# Swaps in a minibinder against flagellar assembly factor FliW

The target is flagellar assembly factor FliW from Natranaerobiales.

Target sequence: MKITSPHFGEIEVNEDKIITFPTGLIGFSDCKRYLLLEGEQGTPFWYLQSVEQEDLFFVMIDPTNFFEDYQIEPSSQDLAAIDLKESENAVILTLVTVPEQDIKSATVNLKGPVIINPDRRLGKQIVLHPSDYTTKHPLFNDQGTKARGAV

Starting binder: MSEEEYGESLIERAKTEDDFVELALQIVIWRLKKNAAKYKLERTSDEEEKREYKEEAELLERLIELAKEFLKENGYEIWGENQWEKMKNQ

Structure prediction before any mutation:
């Protein structure tokens, strides 16, 4: 099966590679089936491409490579929703937004990470509540020094 | 500054982790622009517009490939352990 993304072109859909989000993503609850696409070699980015809405995709980054103090403990309910018992077995990714293609204004949603069970191919966007993490955390430090704090 | 001049300058300037992340995001933007140009190329009947879209897509592809090669040689050292390797079949 193939889908055509105006942004990524033709994408071959293998049913065995689909990750199911039973509750979808926040704001997109009707789209539940996605492909996780690797970004360019040597880059930290991944794409979550909807197979149900061809023009819908998300840019994601592994926050543990970028924010040394970013640590989350998903609730047992959130882990159970993706058929996991142990938080260390989850893949944790965070959504990146590049407003109006202004790279220096890019933000990371540290409050609403995506957790994935790689063996069952189940995913969920969770909300860390209560939390000091924010939904629009700057990706770049505009002070000219790199401070990779999550808060 | 033209896209080509900007892209080459960005690659030449890249030295820090933030520079490499910026370049990686730039590849995302260039890919979106390239595919948009290819989409428009298929939908226009004007020969001059076809040429312009084709040239744009080809330029962006060259910039993407140049940046990918640079990051392949250098980004490896910055993005140590990653969780997406737990995804066994890409």
């Amino acid at each position: 099966m193939k889908i055509t993304s105006p942004h990524f072109g033709e994408i071959e859909v293998n049913e065995d590679k689909i990750i199911t989000f039973p509750t979808g993503l926040i704001g997109f609850s009707d789209c539940k089936r996605y492909l996780l696409l690797e970004g360019e070699q040597g880059t930290p980015f991944w794409y979550l491409q909807s197979v149900e809405q061809e023009d819908l995709f998300f840019v994601m980054i592994d926050p543990t490579n970028f924010f040394e103090d970013y640590q989350i403990e998903p609730s047992s309910q959130d882990l159970a929703a993706i058929d996991l018992k142990e938080s260390e077995n989850a893949v944790i990714l965070t959504l990146v937004t590049v407003p109006e293609q202004d790279i220096k204004s890019a933000t990371v949603n540290l409050k609403g990470p995506v957790i994935i069970n790689p063996d069952r191919r189940l995913g969920k966007q969770i909300v860390l509540h209560p939390s000091d993490y924010t939904t629009k955390h700057p990706l770049f430090n505009d002070q000219g020094t790199k401070a990779r704090g999550a808060v | 500054m033209s896209e080509e001049e900007y892209g080459e300058s960005l690659i030449e300037r890249a030295k820090t982790e933030d520079d490499f992340v910026e370049l990686a995001l730039q590849i995302v933007i260039w890919r979106l622009k390239k595919n948009a140009a290819k989409y428009k190329l298929e939908r226009t009947s004007d020969e001059e517009e076809k040429r312009e879209y084709k040239e744009e897509a080809e330029l962006l592809e060259r910039l993407i490939e140049l940046a990918k090669e640079f990051l392949k040689e250098n980004g490896y050292e910055i993005w140590g352990e990653n969780q997406w390797e737990k995804m066994k079949n890409q």

All structures and binding changes here are computed predictions, not measurements.

## Asp18Glu/Gln83Glu/Lys86Leu

Problem: Would this mutant outcompete the starting design for the target?

Solution: No, it is predicted to lose. Originally, binder Asp18 forms a salt bridge with target Arg148, and binder Gln83 hydrogen-bonds to target Asp62. Glu83 might repel that aspartate, but the mutant has no reliable modelled placement, so the cause is uncertain.

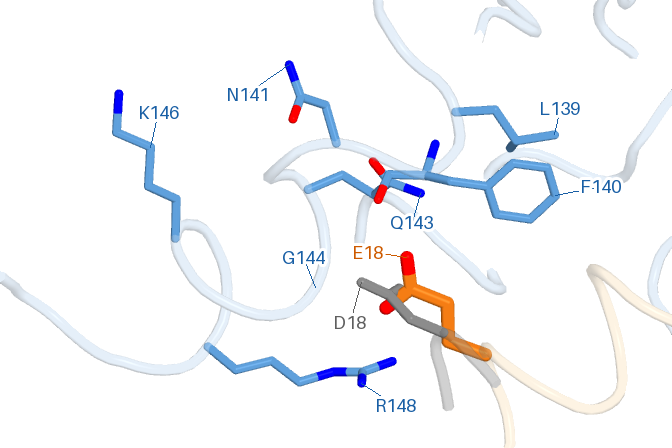
Asp18Glu near target Phe140 and Arg148, with the old side chain gray, the new one orange and target residues blue. The close-ups each come from a single predicted structure, whose polar contacts are dashed; the discussion ignores those that don't recur across predictions.

## Asp18His/Ala24Gly

Problem: True or false: this mutant and the starting design bind about equally.

Solution: False; the mutant is predicted to bind better and becomes the best design so far. Both swaps, in helix 2, shed contacts. His18 gives up target Phe140 and Arg148, while Gly24 only grazes target Thr43 and Phe45, where alanine packed. The binder shifts, bringing its Val21 against target Pro44 and its Ile29 against target Val98. Removing the methyl group may let the helix settle differently, though neither swap is tested alone.

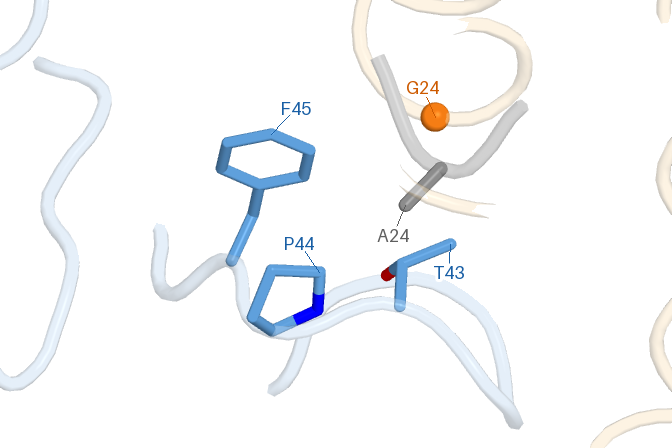
Ala24Gly beside target Thr43, Pro44 and Phe45.

## Leu71Asp/Met87Leu

Problem: Would ordering this mutant give me a better binder than I have now?

Solution: No, a worse one is expected. In helix 4, Leu87 keeps methionine's contact with target Val91 and adds target Trp46 and Leu93. In helix 3, however, Asp71 loses leucine's packing against target Glu40 and Thr43. A short, negative side chain probably suits that acidic neighbourhood poorly.

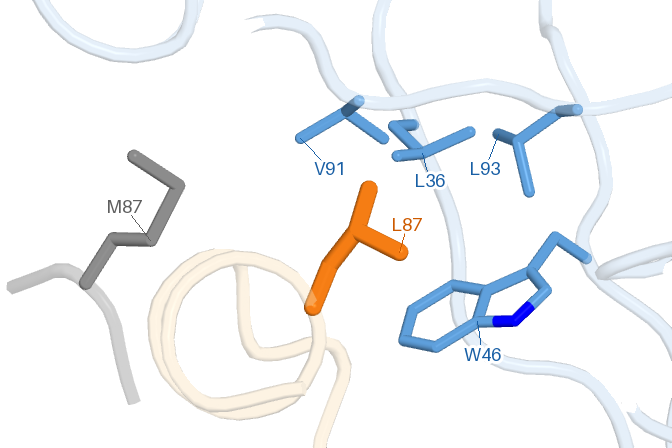
Met87Leu near target Trp46, Val91 and Leu93, with the old binder laid onto the new pose.

## Tyr76Arg/Glu85Ser/Lys88Ala

Problem: Is this mutant affinity-enhancing, affinity-reducing or affinity-neutral?

Solution: Affinity-enhancing in the model, so all three swaps are carried forward. Binder Tyr76 and Glu85 had no stable contacts, while Lys88 rested on target Pro118. Now Arg76 brushes target Gly42, and Ser85 and Ala88 brush target Glu38 and Trp46. As the binder shifts, its Lys86 backbone hydrogen-bonds to target Lys17 and its Met87 meets target Leu36. Smaller side chains may let this end fit more snugly.

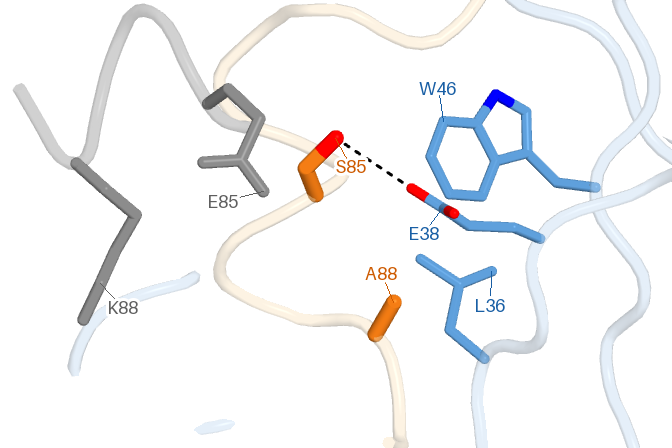
Lys88Ala and Glu85Ser near target Leu36, Glu38 and Trp46, with the old binder laid onto the new pose.

## His18Asp/Glu22Met/Glu77Asp

Problem: Does this mutant bind more tightly or more loosely than the best design so far?

Solution: More tightly, by prediction, and it takes over as the best design so far. Met22 keeps glutamate's packing on target Ile103 and Phe140 and trades target Lys104 for Gly144. A flexible, nonpolar chain plausibly suits this greasy patch. The restored Asp18 moves from target Phe140 to Thr145 and Lys146, while Asp77 drops a hydrogen bond to target Gln41. The gain cannot be assigned to one swap.

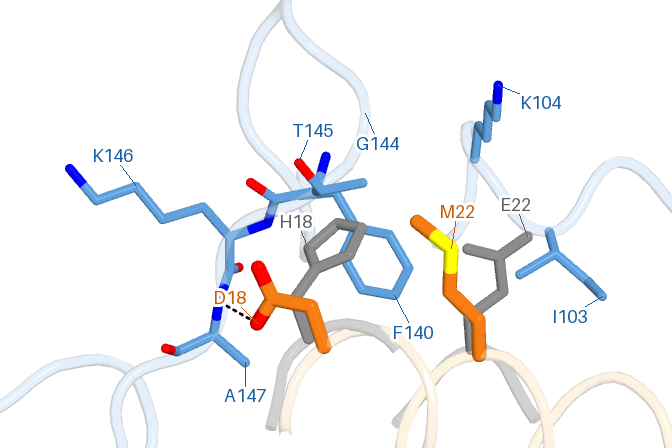
Glu22Met and His18Asp near target Ile103, Phe140, Thr145 and Lys146.

## Val28Ala/Trp84Val/Asn89Arg

Problem: How does this mutant stack up against the best design so far?

Solution: Far behind in predicted binding. Ala28 loses valine's packing on target Tyr47, Phe57 and Val59. Val84 keeps part of tryptophan's footprint but misses target Leu36, Ile61 and Asp62. Arg89 trades asparagine's hydrogen bonds to the target backbone for a salt bridge with target Glu38, which apparently cannot offset these losses.

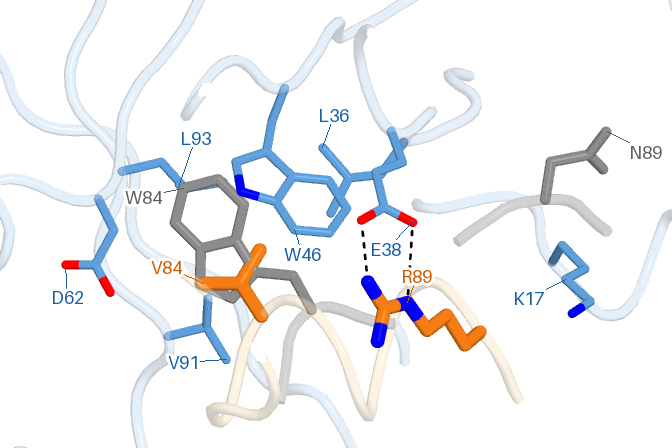
Trp84Val and Asn89Arg near target Leu36, Glu38, Trp46 and Val91.

## Met22Asp/Lys34Thr

Problem: Would this mutant outcompete the best design so far?

Solution: No, it is expected to lose by a wide margin. Asp22 hardly reaches target Ile103 and Phe140, where methionine packed, and puts a charge beside nonpolar surface. Binder position 34 has no lasting contact either way. That makes Asp22 the likelier cause, although threonine could also weaken the helix.

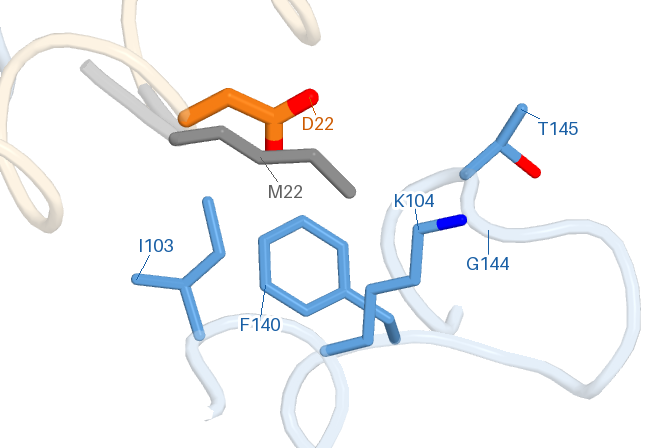
Met22Asp beside target Ile103, Phe140 and Gly144.

## Leu66Glu/Gln83Arg/Asn89Arg

Problem: True or false: this mutant binds about as well as the best design so far.

Solution: False; its predicted binding is worse. Binder position 66 stays off the interface. Arg83 leaves target Val91 and hydrogen-bonds to the backbone of target Asn89. Binder Arg89 again pairs with target Glu38, abandoning the backbone of target Glu12, Asn14 and Leu36. Those hydrogen bonds may hold the binder's tail better than an exposed salt bridge does.

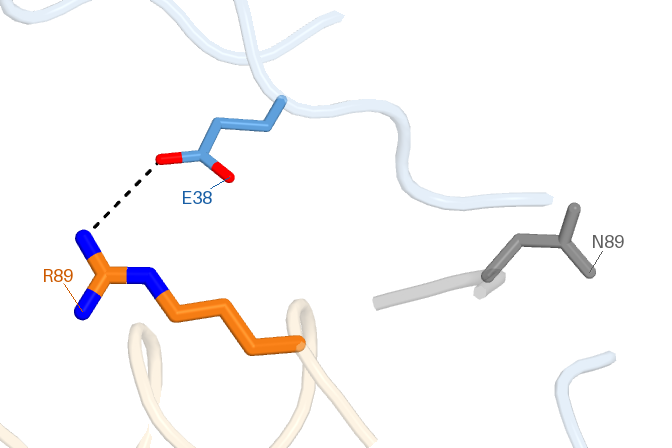
Asn89Arg and target Glu38, with the old binder laid onto the new pose.

## Val28Ala/Gln83Arg

Problem: Would ordering this mutant get me a better binder?

Solution: No, the model gives a much worse one. Ala28 only skims target His7 and Tyr47, and Arg83 loses target Val91 without finding a steady partner. Both mutants with Ala28 so far fall steeply, suggesting that valine's branches are needed to fill the hydrophobic site.

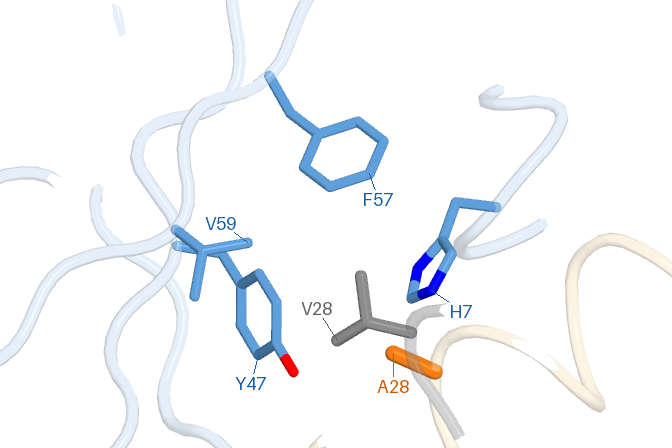
Val28Ala beside target His7, Tyr47, Phe57 and Val59.

## Gln83Arg/Met87Phe/Asn89Arg

Problem: Does this mutant enhance affinity, reduce it or leave it unchanged?

Solution: It reduces predicted affinity. Phe87 keeps target Pro118 but moves from target Leu36 and Val91 to Ile19, Ile116 and Arg121. Arg83 hydrogen-bonds to the backbone of target Glu88 and Ala90, and Arg89 again gives up asparagine's bonds for target Glu38. The earlier mutant with both arginines also loses, so phenylalanine's own effect is unclear.

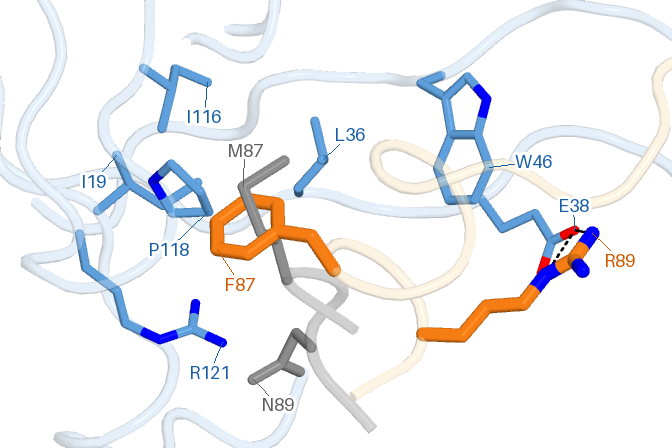
Met87Phe and Asn89Arg near target Ile19, Glu38, Ile116 and Pro118.

## Met22Leu/Gly24Ala/Gln83Arg

Problem: Is this mutant a tighter or looser binder than the best design so far?

Solution: Much looser, according to the prediction. Leu22 keeps target Phe140 but exchanges target Ile103 and Gly144 for Lys104, so being nonpolar may not be enough here. Ala24 restores packing on target Thr43 and Phe45, and Arg83 just grazes target Val91. The methyl group at 24 may act as a wedge, though the other swaps could share the blame.

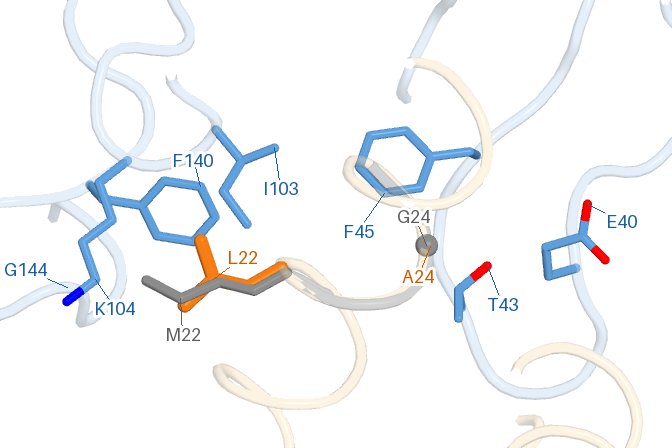
Met22Leu and Gly24Ala near target Thr43, Phe45, Ile103 and Phe140.

## Gly24Ser/Gln83Arg

Problem: Where does this mutant stand against the best design so far?

Solution: Far behind on computed binding. Ser24 presses on target Thr43 and Phe45, which glycine only brushed, while Arg83 has no stable contact. Serine and alanine both add contact here and both accompany large losses, suggesting there is little room. Both are paired with Arg83, however, so this remains an inference.

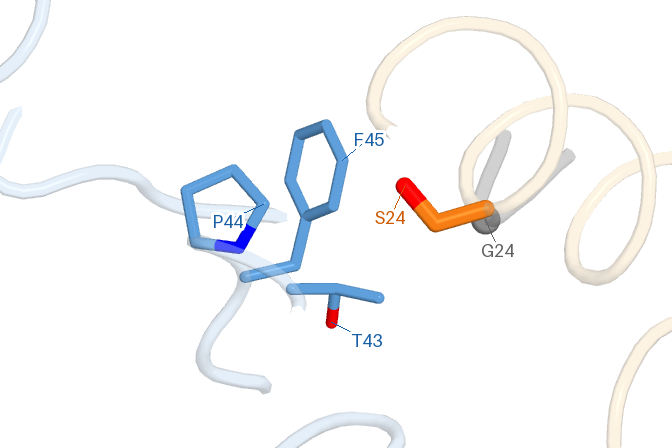
Gly24Ser beside target Thr43, Pro44 and Phe45.

## Ile29Leu/Leu71His/Trp79Met

Problem: Could this mutant beat the best design so far to the target?

Solution: No, it is predicted to lose heavily. Leu29 keeps target Val98 and Gln101 and adds Ile103, but His71 loses target Thr43. In the binder's loop, Trp79 covered target Thr43, Pro44, Asn65 and Phe66 and hydrogen-bonded to the backbone of target Gly42. Met79 only packs on that glycine, probably because it lacks the broad ring and its NH donor.

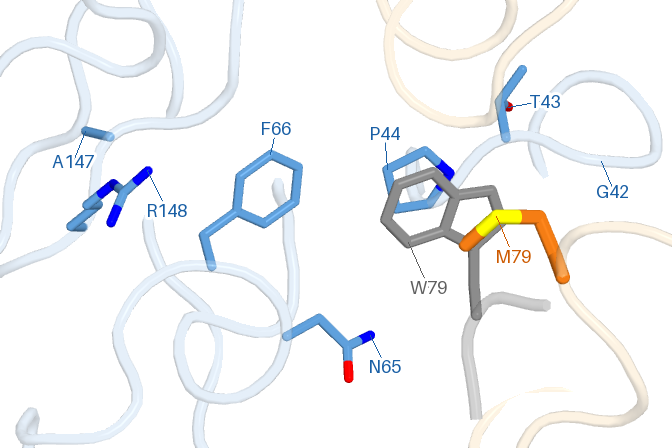
Trp79Met near target Gly42, Pro44, Asn65 and Phe66.

## Leu32Tyr/Lys72Val/Asn89Phe

Problem: True or false: this mutant is about level with the best design so far.

Solution: False; it is modelled as a weaker binder. Tyr32 keeps target Phe57 and adds His7, while Val72, like lysine, scarcely meets target Gln41. Phe89 loses asparagine's hydrogen bonds and only brushes target Lys17 and Leu36. As with arginine, the loss fits a preference for a small polar residue there.

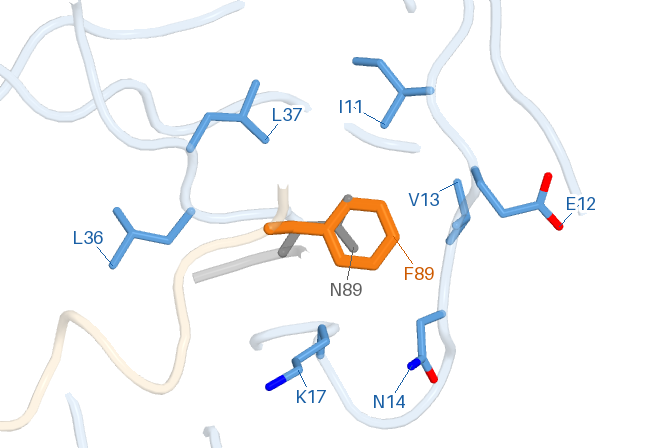
Asn89Phe near target Glu12, Asn14, Lys17 and Leu36.

## Val28Ala/Leu71Val/Ser85Thr

Problem: Is this mutant worth ordering as an upgrade?

Solution: No, it is expected to bind far worse. Ala28 again loses its hydrophobic packing. The shorter Val71 meets target Gly42 instead of Glu40 and Thr43, while Thr85, like serine, only grazes target Trp46. The shortened side chains at 28 and 71 are the likely causes.

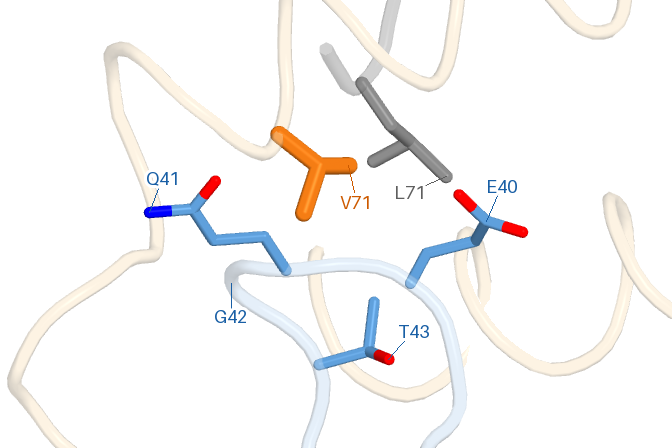
Leu71Val beside target Glu40, Gly42 and Thr43.

## Glu17Arg/Leu32Phe/Leu71Glu

Problem: Would you class this mutant as affinity-enhancing, affinity-reducing or affinity-neutral?

Solution: Strongly affinity-reducing in the model. Arg17 gains a hydrogen bond to the backbone of target Asn65, where glutamate had no steady contact. Phe32, however, loses leucine's packing on target Phe57, and Glu71 only skims target Gln41 and Thr43. Like aspartate, it may be repelled by target Glu40.

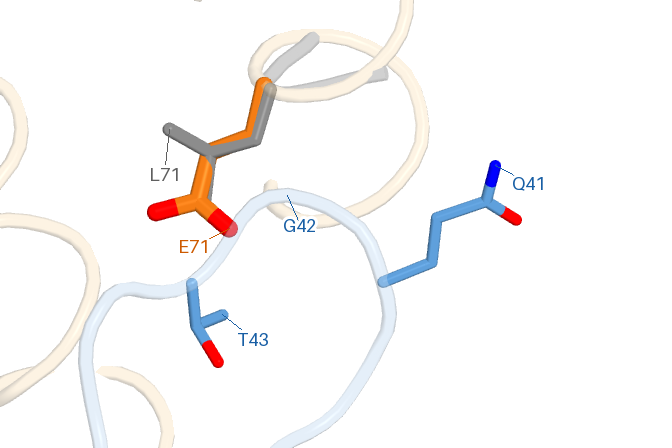
Leu71Glu near target Gln41 and Thr43, with the old binder laid onto the new pose.

## Gln26Trp/Lys68Ile/Trp79Ile

Problem: Does this mutant hold the target more tightly or more loosely than the best design so far?

Solution: More loosely, the model predicts. Trp26 and Ile68 keep their predecessors' partners, target Ile103 and Glu40 respectively. Ile79 packs on target Pro44 and Trp46 but loses target Thr43, Asn65, Phe66 and the hydrogen bond to Gly42. Again, an aliphatic chain seems a poor substitute for the indole ring.

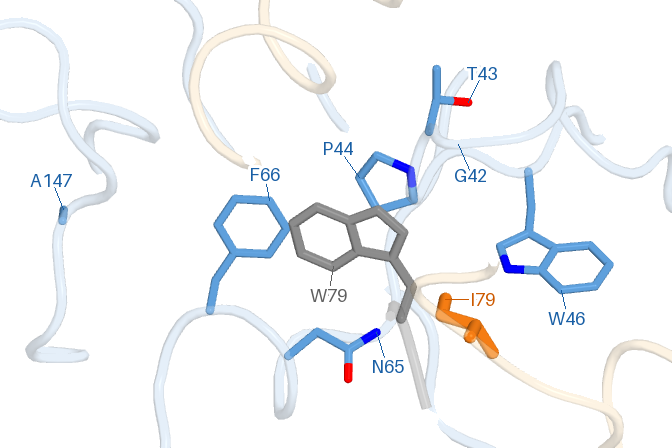
Trp79Ile near target Pro44, Trp46, Asn65 and Phe66.

## Leu71Arg/Ala88Glu

Problem: How does this mutant compare with the best design so far?

Solution: It falls far behind in predicted binding. Binder Leu71 packed on target Glu40 and Thr43, and binder Ala88 on target Trp46. Long, charged replacements may crowd both sites, but the model cannot place this mutant with confidence, so no new contacts explain the result.

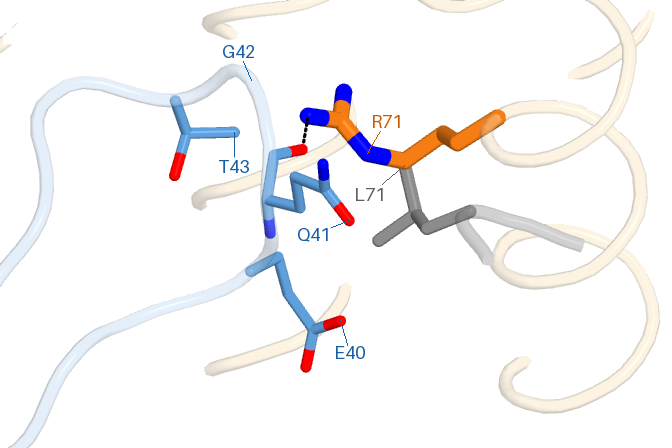
Leu71Arg beside target Glu40, Gln41, Gly42 and Thr43.

## The best design overall

The best design comes from the His18Asp/Glu22Met/Glu77Asp mutant. It differs from the start by Glu22Met/Ala24Gly/Tyr76Arg/Glu77Asp/Glu85Ser/Lys88Ala and is predicted to bind far better, with a confidently modelled interface.

Final binder: MSEEEYGESLIERAKTEDDFVMLGLQIVIWRLKKNAAKYKLERTSDEEEKREYKEEAELLERLIELAKEFLKENGRDIWGENQWSKMANQ

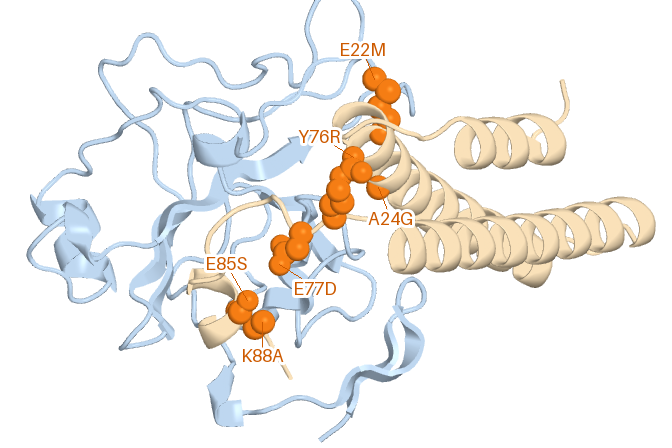
The final complex, with the target pale blue, the binder pale orange and side chains that differ from the start as orange spheres.

## What FliW wants from a binder

The predictions favor a nonpolar face on binder helix 2. Its Val21, Met22 and Leu25 gather around target Phe140, with the latter two also on target Ile103. Binder Val28 meets target Tyr47, Phe57 and Val59, and binder Leu32 also rests on that phenylalanine. Glycine is preferred at binder position 24, and binder Arg31 supplies a salt bridge to target Glu40.

Further along the binder, they favor Leu71 against target Glu40 and Thr43, Trp79 across target Pro44 and Phe66, and Trp84 over target Trp46, Val91 and Leu93. Small residues suit binder positions 85 and 88, and binder Asn89 ties the tail to the target's backbone.

Since swaps always come in groups, the warnings rest on patterns. In the binder, avoid shrinking Val28 or either interface tryptophan, adding a side chain at 24, putting charge at 22 or 71, placing arginine at 83, or replacing Asn89 with something bulky. An extra contact or salt bridge does not by itself bring better predicted binding.